Designing a minibinder against the C-terminal domain of TonB

The site on the C-terminal domain of Paenimyroides TonB pairs a helical face with the edge of a strand. A binder must satisfy exposed backbone groups while fitting among hydrophobic, polar and charged side chains. All structures and outcomes here are computed, and none is measured.

Target sequence: MKKLILIILCVFCFKAANAQDKVFKNNEVAVIAEPYEGIALFYQTVAKQINVVNPAKLPAEKVDFRVFFVVEKDGSFSDFNVEGISFGYAENVISTLKQMPKWKPAVYNNENVRSQMVFPVTLIDSKAKK

Starting binder, 83 residues: NSDPDEVEKYEVNLELPDGSKILRVFVFKQKGKYSIVYEVEKKYPGSPDGLGPIEIEFIDDPEEWQRLKEKYKKEAEEARRNQ

Modelled complex:
Amino acid sequence: MKKLILIILCVFCFKAANAQDKVFKNNEVAVIAEPYEGIALFYQTVAKQINVVNPAKLPAEKVDFRVFFVVEKDGSFSDFNVEGISFGYAENVISTLKQMPKWKPAVYNNENVRSQMVFPVTLIDSKAKK
Amino acid sequence: NSDPDEVEKYEVNLELPDGSKILRVFVFKQKGKYSIVYEVEKKYPGSPDGLGPIEIEFIDDPEEWQRLKEKYKKEAEEARRNQ
């Protein structure tokens, strides 16, 4: 009896996880996930955080990285990943996302869905742009 | 005294030599630090539309920052008149 109940619970968990796990690409959804207060405020908030921590000189002429994350059905964020060498600045972007209100989730067939986001960021020192 | 923070947004439509476009420019003055944030319409390979790349330019010289702010303010005014 108890072992059968445990097996049934495990099977139920697998089914629930599969129904929950699909991550949509933005070209698959009817409405792309976005900040409730708008993308401009998101960029401003990220830039404000990075500007506060900016050293006197960047560690390279150009810092170029991408932050990948999932916007969940409830608008929360998960599955953070970083591509490129960020010298710690990607952590500032991730911290900003964690401090912001949840986003509007993506919509497919009138339902909120999980979606994959990518946020490319480039930092340049004006003296290096000569 | 404190030097008050300043944040302004300019809606522009500027093409760069590589064919990308600057959509918006944000100018930042915060606690003696100056920067300009460019929202660029440039597709990242494999990235969906909707969240474009940003470039953040850190500027040492307050006079250069002020000059660029006035430049993008004028660009935004021209873009509004032409559309």
């Amino acid at each position: 009896m108890k072992k059968l109940i445990l097996i049934i619970l495990c099977v139920f968990c697998f089914k629930a996880a599969n129904a929950q796990d699909k991550v949509f690409k933005n070209n698959e959804v009817a409405v792309i996930a976005e900040p409730y207060e708008g993308i401009a405020l998101f960029y401003q908030t990220v830039a404000k955080q990075i500007n506060v921590v900016n050293p006197a000189k960047l560690p390279a002429e150009k810092v170029d990285f991408r932050v990948f994350f999932v916007v969940e059905k409830d608008g929360s964020f998960s599955d953070f990943n970083v591509e490129g060498i960020s010298f710690g600045y990607a952590e500032n972007v991730i911290s900003t996302l964690k401090q912001m209100p949840k986003w509007k989730p993506a919509v497919y067939n009138n339902e909120n869905v999980r979606s994959q986001m990518v946020f490319p960021v480039t930092l340049i020192d004006s003296k290096a742009k000569k | 005294n404190s030097d008050p923070d300043e944040v302004e947004k300019y809606e522009v439509n500027l093409e760069l030599p590589d064919g990308s476009k600057i959509l918006r420019v944000f100018v930042f003055k915060q606690k003696g630090k100056y920067s300009i944030v460019y929202e660029v319409e440039k597709k990242y390979p494999g990235s969906p539309d909707g969240l474009g790349p940003i470039e953040i330019e850190f500027i040492d010289d307050p006079e250069e920052w002020q000059r660029l702010k006035e430049k993008y303010k004028k660009e935004a005014e021209e873009a509004r008149r032409n559309q």

Each round mutates the parent, the best design so far. Mutations are always in the binder, and the starting design is the first parent.

1. Problem: Binder Lys9 and Arg24 graze target Ala40 and Ile39 respectively, while Glu39 rests on target Tyr43. Can I order Lys9→Ala, Arg24→Glu and Glu39→Gln without risking binding? Solution: Yes, predicted binding holds steady, and the parent stays. Ala9 has no lasting contact, Glu24 brushes target Ala40, and Gln39 still meets target Tyr43. The original charges seem to matter little.

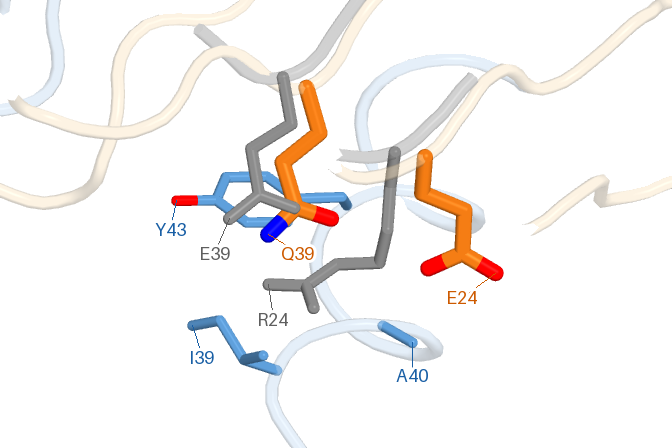
Glu39→Gln and Arg24→Glu near target Ile39, Ala40 and Tyr43, with old side chains gray, new ones orange and target residues blue. Throughout, dashed lines are the polar contacts of just the one model drawn; a bond that most other predictions lack is treated as absent in the text.

2. Problem: Binder Leu51, in a loop, nestles among target Ile39, Phe42, Tyr43, Trp103, Met117 and Phe119. Ile56 touches target Ala47, Ile50 and Leu123, and Asp60 forms a salt bridge with target Lys127. Is the binder worse after Leu51→His, Ile56→Thr and Asp60→Glu? Solution: Yes, it is predicted to bind far worse, so the parent stays. His51 only skims target Tyr43, Thr56 keeps just its backbone hydrogen bonds, and Glu60 hardly reaches target Lys127. Placing polar groups against hydrophobic surfaces is the likely cost.

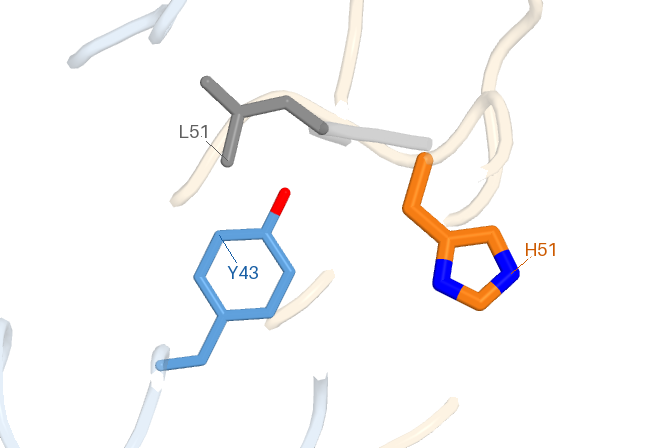
Leu51→His beside target Tyr43, with the old binder overlaid on the new pose.

3. Problem: Binder Lys33, on strand 4, hydrogen-bonds to the backbone of target Val52 and Asn54. Is the Lys33→Arg variant a stronger binder than the parent? Solution: No, it is predicted to be equivalent and is not kept. Arg33 hydrogen-bonds to target Asn51 and lies against it and Pro55. One long hydrogen-bond donor apparently substitutes for another.

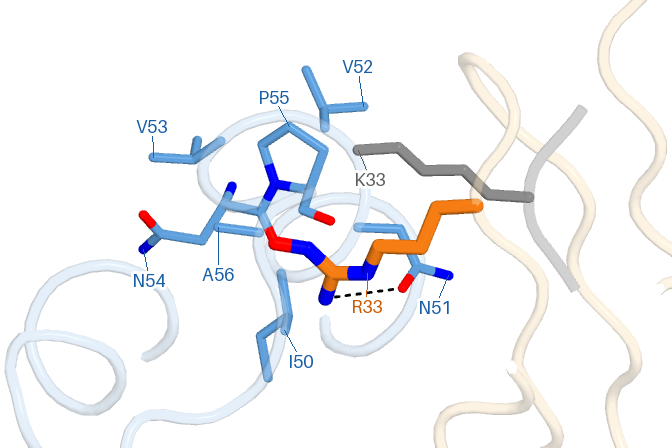
Lys33→Arg beside target Ile50 through Ala56.

4. Problem: Binder Lys33 bonds to target backbone, Leu51 fills the hydrophobic pocket, and Glu55 touches target Thr122 and Ile124 while pairing with Lys129. Can I order Lys33→Leu, Leu51→Ala and Glu55→Leu without losing binding? Solution: No, predicted binding drops, and the parent stays. Leu33 loses the hydrogen bonds, Ala51 makes no stable contact, and Leu55 keeps the packing without the salt bridge. Vacating the pocket is a plausible cause, though the other losses may contribute.

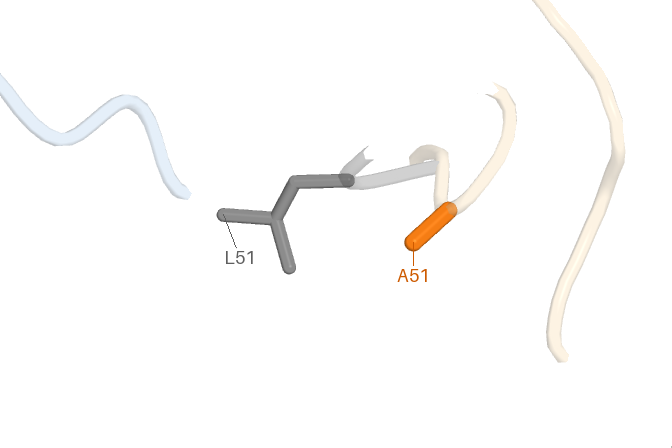
Leu51→Ala, with the old binder overlaid on the new pose and no target residue near enough to draw.

5. Problem: Binder Ser35, on strand 4, hydrogen-bonds to target Asn51. Is the binder worse after Ser35→Thr? Solution: No, it is predicted to bind about the same, and the parent stays. Thr35 only grazes target Asn51, suggesting that this hydrogen bond is dispensable.

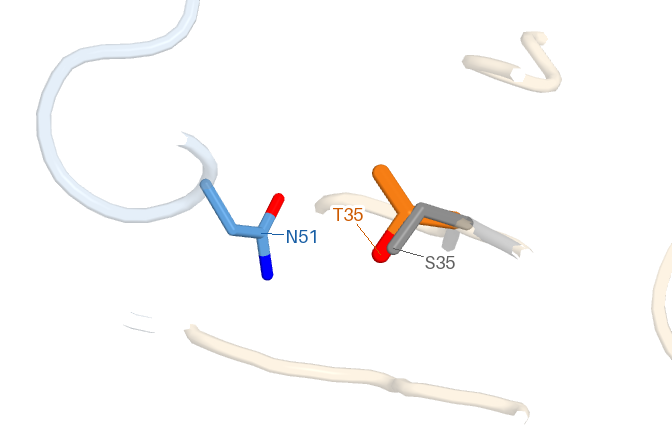
Ser35→Thr beside target Asn51.

6. Problem: Binder Gln30, on strand 3, also hydrogen-bonds to target Asn51. Is the Gln30→Trp variant stronger? Solution: No, its modelled binding is equivalent, and it is not kept. Trp30 leans on target Val52, and this nonpolar contact may offset the missing bond.

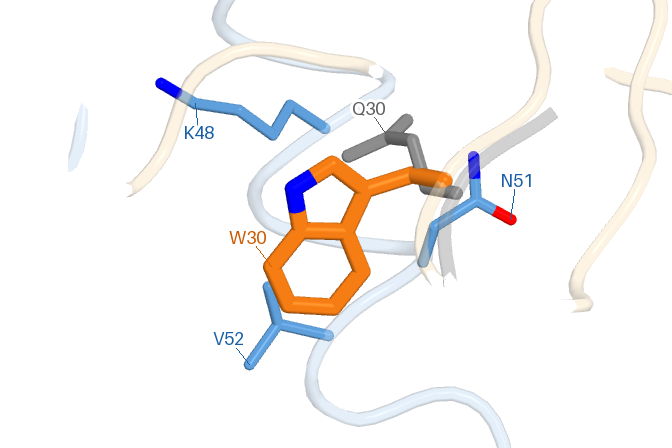
Gln30→Trp near target Lys48, Asn51 and Val52.

7. Problem: Binder Tyr34 has no regular target contact. Ile56, on strand 5, sits against target Ala47, Ile50 and Leu123. Can I safely order Tyr34→Ile and Ile56→Leu? Solution: No, binding is expected to drop, so the parent stays. Ile34 makes no contact either. Leu56 loses target Ile50, and binder Phe58 loses target Leu123. Isoleucine's branching may fit better here, although an effect of Tyr34→Ile on the binder's fold cannot be excluded.

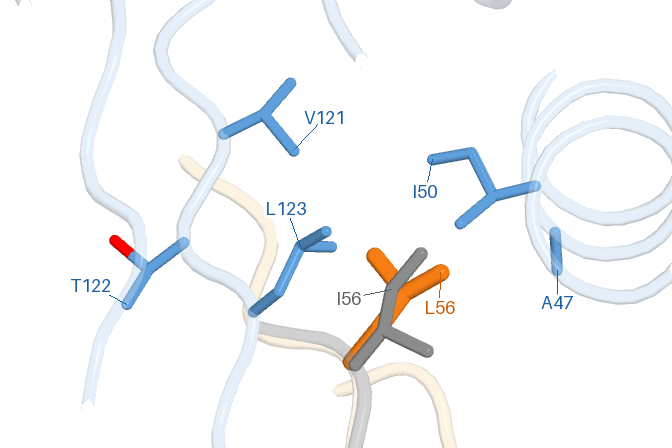
Ile56→Leu near target Ala47, Ile50, Val121, Thr122 and Leu123.

8. Problem: Binder Phe26 covers target Ala40 and Tyr43, Lys33 bonds to target backbone, and Phe58 contacts target Ile50, Asn54, Leu58 and Leu123. Is the binder worse after Phe26→Leu, Lys33→Ala and Phe58→Trp? Solution: Yes, predicted binding is worse, and the parent stays. Leu26 scarcely reaches the helix and Ala33 loses contact, while Trp58 packs broadly and hydrogen-bonds to target Asn51. The two shortened side chains probably give up more than tryptophan adds.

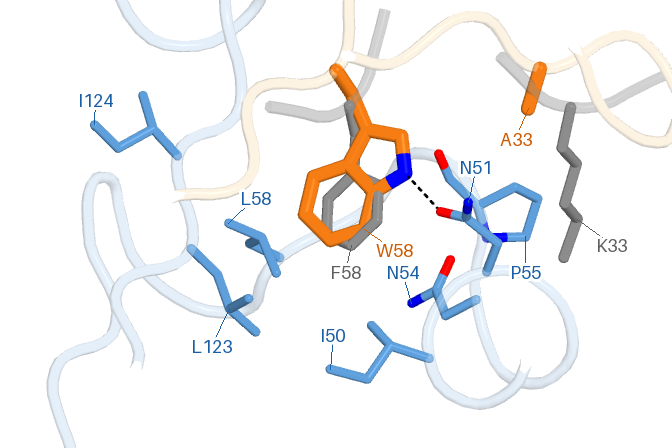
Phe58→Trp and Lys33→Ala near target Ile50, Asn51, Asn54, Leu58 and Leu123.

9. Problem: Binder Asp60, in the loop after strand 5, pairs with target Lys127. Is the Asp60→Glu variant stronger? Solution: No, it is predicted to be equivalent, and the parent stays. Glu60 loses the salt bridge and approaches the like charge of target Asp125. That tolerance suggests round 2's decline comes mainly from its other mutations.

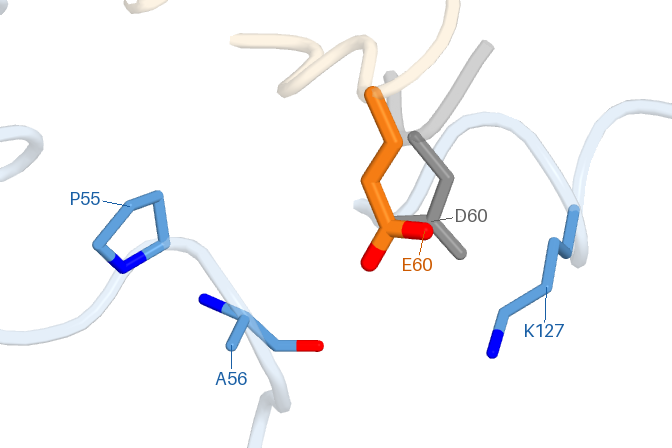
Asp60→Glu near target Pro55, Ala56 and Lys127.

10. Problem: Binder Glu57, on strand 5, touches target Ser126 and forms a salt bridge with Lys129. Can I order Glu57→Tyr without losing binding? Solution: Yes, binding is predicted to improve, and this variant becomes the parent. Tyr57 lies on target Ile124, which binder Glu55 no longer touches, and both glutamate salt bridges to target Lys129 disappear. An aromatic ring over a hydrophobic side chain is likely worth more than these charge pairs, which water can compete for.

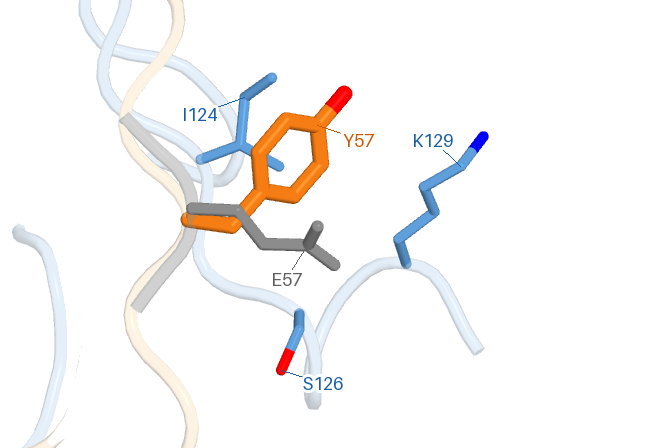
Glu57→Tyr near target Ile124, Ser126 and Lys129.

11. Problem: Binder Phe28 spans target Gln44, Ala47 and Lys48, Pro48 brushes target Asn26, and Ile54 contacts target Tyr43, Phe119 and Val121. Is the binder worse after Phe28→Tyr, Pro48→Ala and Ile54→Val? Solution: Yes, it is modelled as binding worse, and the parent stays. Tyr28 hydrogen-bonds to the backbone of target Gln44, and Ala48's backbone bonds to target Asn26, but Val54 no longer reaches target Val121. Looser hydrophobic packing may outweigh the new bonds.

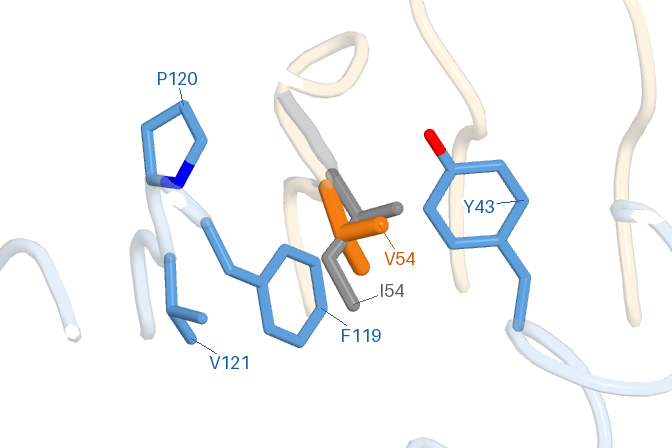
Ile54→Val near target Tyr43, Phe119, Pro120 and Val121.

12. Problem: Binder Gln30 hydrogen-bonds to target Asn51, Lys33 to the backbone of target Asn54, and Gly52's backbone to target Tyr43. Is the variant with Gln30→His, Lys33→Tyr and Gly52→Met stronger? Solution: No, it is predicted to be far weaker and is dropped. All these bonds vanish, and the new residues make only glancing contacts. Binder Arg24, Phe26 and Phe28 also lose packing, suggesting a shifted pose that cannot be blamed on any one mutation.

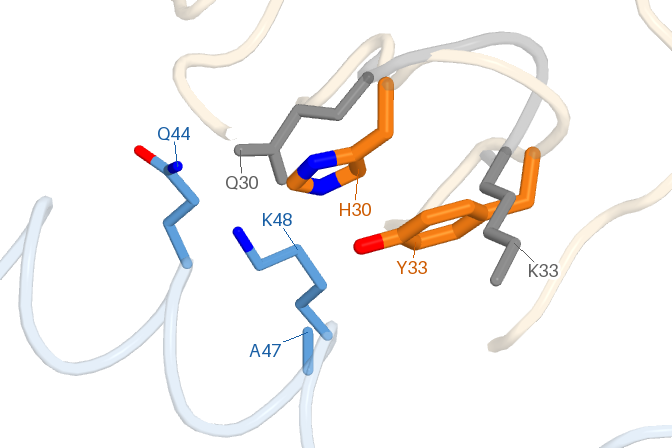
Lys33→Tyr and Gln30→His near target Gln44, Ala47 and Lys48, with the old binder overlaid on the new pose.

13. Problem: Binder Phe28 lies along the target helix at Gln44, Ala47 and Lys48, while Phe58 meets target Ile50, Asn54 and Leu58. Can I order Phe28→Ile and Phe58→Met without losing binding? Solution: Yes, predicted binding improves, making this the new parent. Ile28 trades target Gln44 for Asn51, and Met58 trades target Ile50 for Leu123. Binder Gln30 and Lys33 gain packing too. Slimmer hydrophobic side chains may seat the binder better, though neither mutation is tested alone.

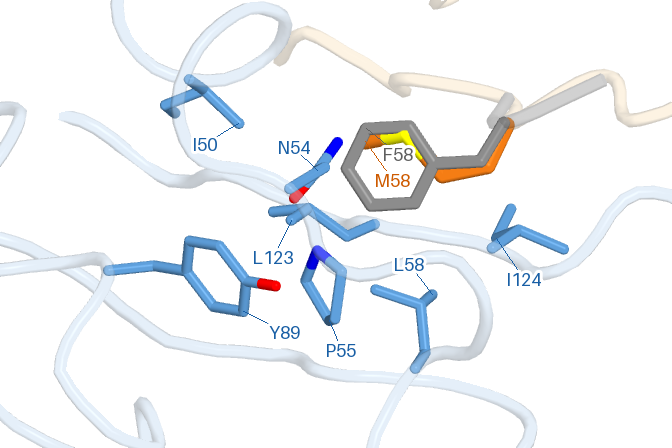
Phe58→Met near target Ile50, Asn54, Leu58, Leu123 and Ile124.

14. Problem: Binder Lys33 engages target Asn51, Val52 and Asn54, Ser35 hydrogen-bonds to target Asn51, and Met58 touches target Asn54, Leu58 and Leu123. Is the binder worse after Lys33→Arg, Ser35→Met and Met58→Phe? Solution: No, computed binding is about the same, and the parent stays. Arg33 bonds to the backbone of target Asn54, Pro55 and Ala56, Met35 rests on target Asn51, and Phe58 packs only against target Leu58. Gains and losses may cancel.

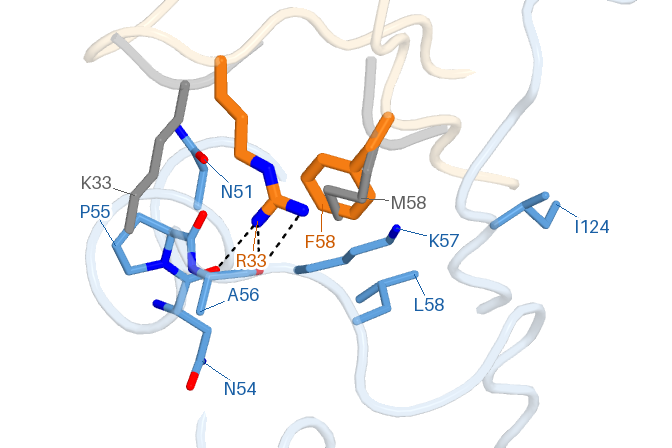
Met58→Phe and Lys33→Arg near target Asn51, Asn54, Pro55, Ala56 and Leu58.

15. Problem: Binder Ser35 bonds to target Asn51. In the loop, Pro48 grazes target Asn26 and Gly52's backbone bonds to target Tyr43. Is the variant with Ser35→Met, Pro48→Glu and Gly52→Asn stronger? Solution: Yes, it is predicted to be stronger and becomes the parent. Met35 covers target Ala47 and Asn51, Glu48's backbone bonds to target Asn26, and Asn52 preserves the bond to target Tyr43. Added packing and a backbone freed from proline could both help. Yet Met35 and the new bond each appear earlier without a gain, so the credit belongs to the combination.

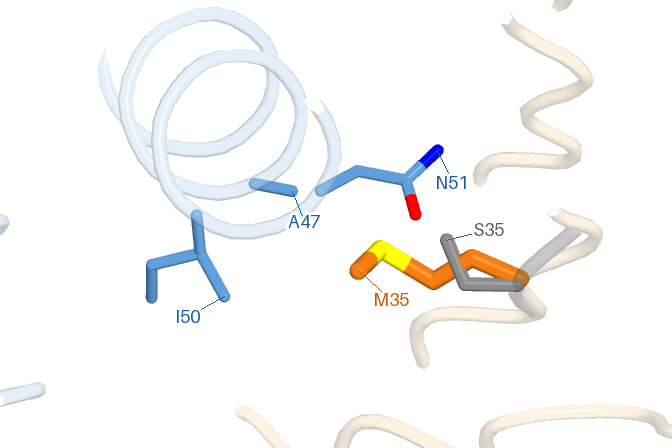
Ser35→Met near target Ala47, Ile50 and Asn51.

16. Problem: Binder Ile28 touches target Ala47 and Lys48, and Leu51 sits among target Ile39, Phe42, Trp103, Met117 and Phe119. Can I safely order Ile28→His and Leu51→Ile? Solution: No, binding is predicted to fall, and the parent stays. His28 retains only target Lys48, while Ile51 gains target Tyr43 but loses Trp103 and Met117. Binder Lys33 also sheds hydrogen bonds. The pocket may prefer leucine's shape, though histidine may share the blame.

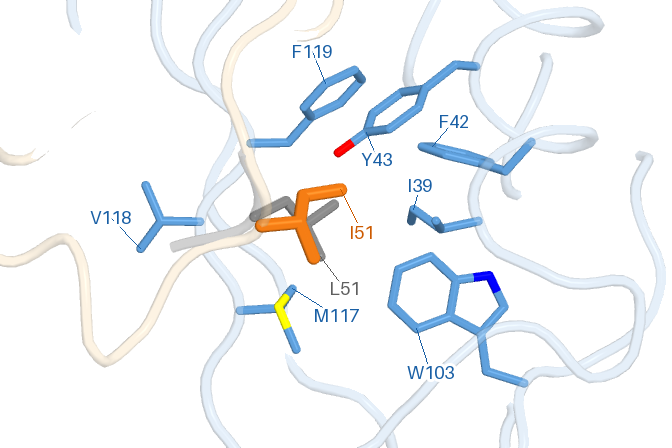
Leu51→Ile among target Ile39, Phe42, Tyr43, Trp103, Met117 and Phe119.

The best design overall comes from round 15 and carries Phe28→Ile, Ser35→Met, Pro48→Glu, Gly52→Asn, Glu57→Tyr and Phe58→Met. It is predicted to bind far better than the start, with a confidently modelled interface.

Final binder: NSDPDEVEKYEVNLELPDGSKILRVFVIKQKGKYMIVYEVEKKYPGSEDGLNPIEIYMIDDPEEWQRLKEKYKKEAEEARRNQ

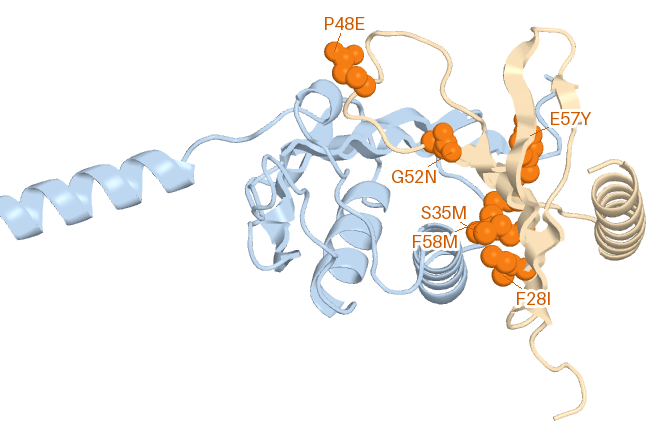
The final complex, with the target pale blue, the binder pale orange and side chains that differ from the start as orange spheres.

The predictions favor a binder that pairs with the target's strand and packs hydrophobic side chains alongside it. Binder positions 54, 56 and 58 make backbone hydrogen bonds to target Pro120, Thr122, Ile124 and Ser126. Isoleucine suits 54 and 56, methionine or phenylalanine suits 58, and Tyr57 over target Ile124 is the only gain traced to a single mutation. Binder Leu51 fills the pocket around target Phe42, Trp103 and Phe119, with backbone bonds from binder Glu48 and Asn52 on either side.

Along the target helix, the predictions favor binder Phe26, Ile28 and Met35, plus a long donor such as lysine or arginine at 33. Salt bridges to target Lys127 and Lys129 appear dispensable. They disfavor variants that shrink, reshape or add polarity to binder Leu51, Ile54 or Ile56, or that remove the long donor at 33, although each of these warnings rests on mutations made in combination.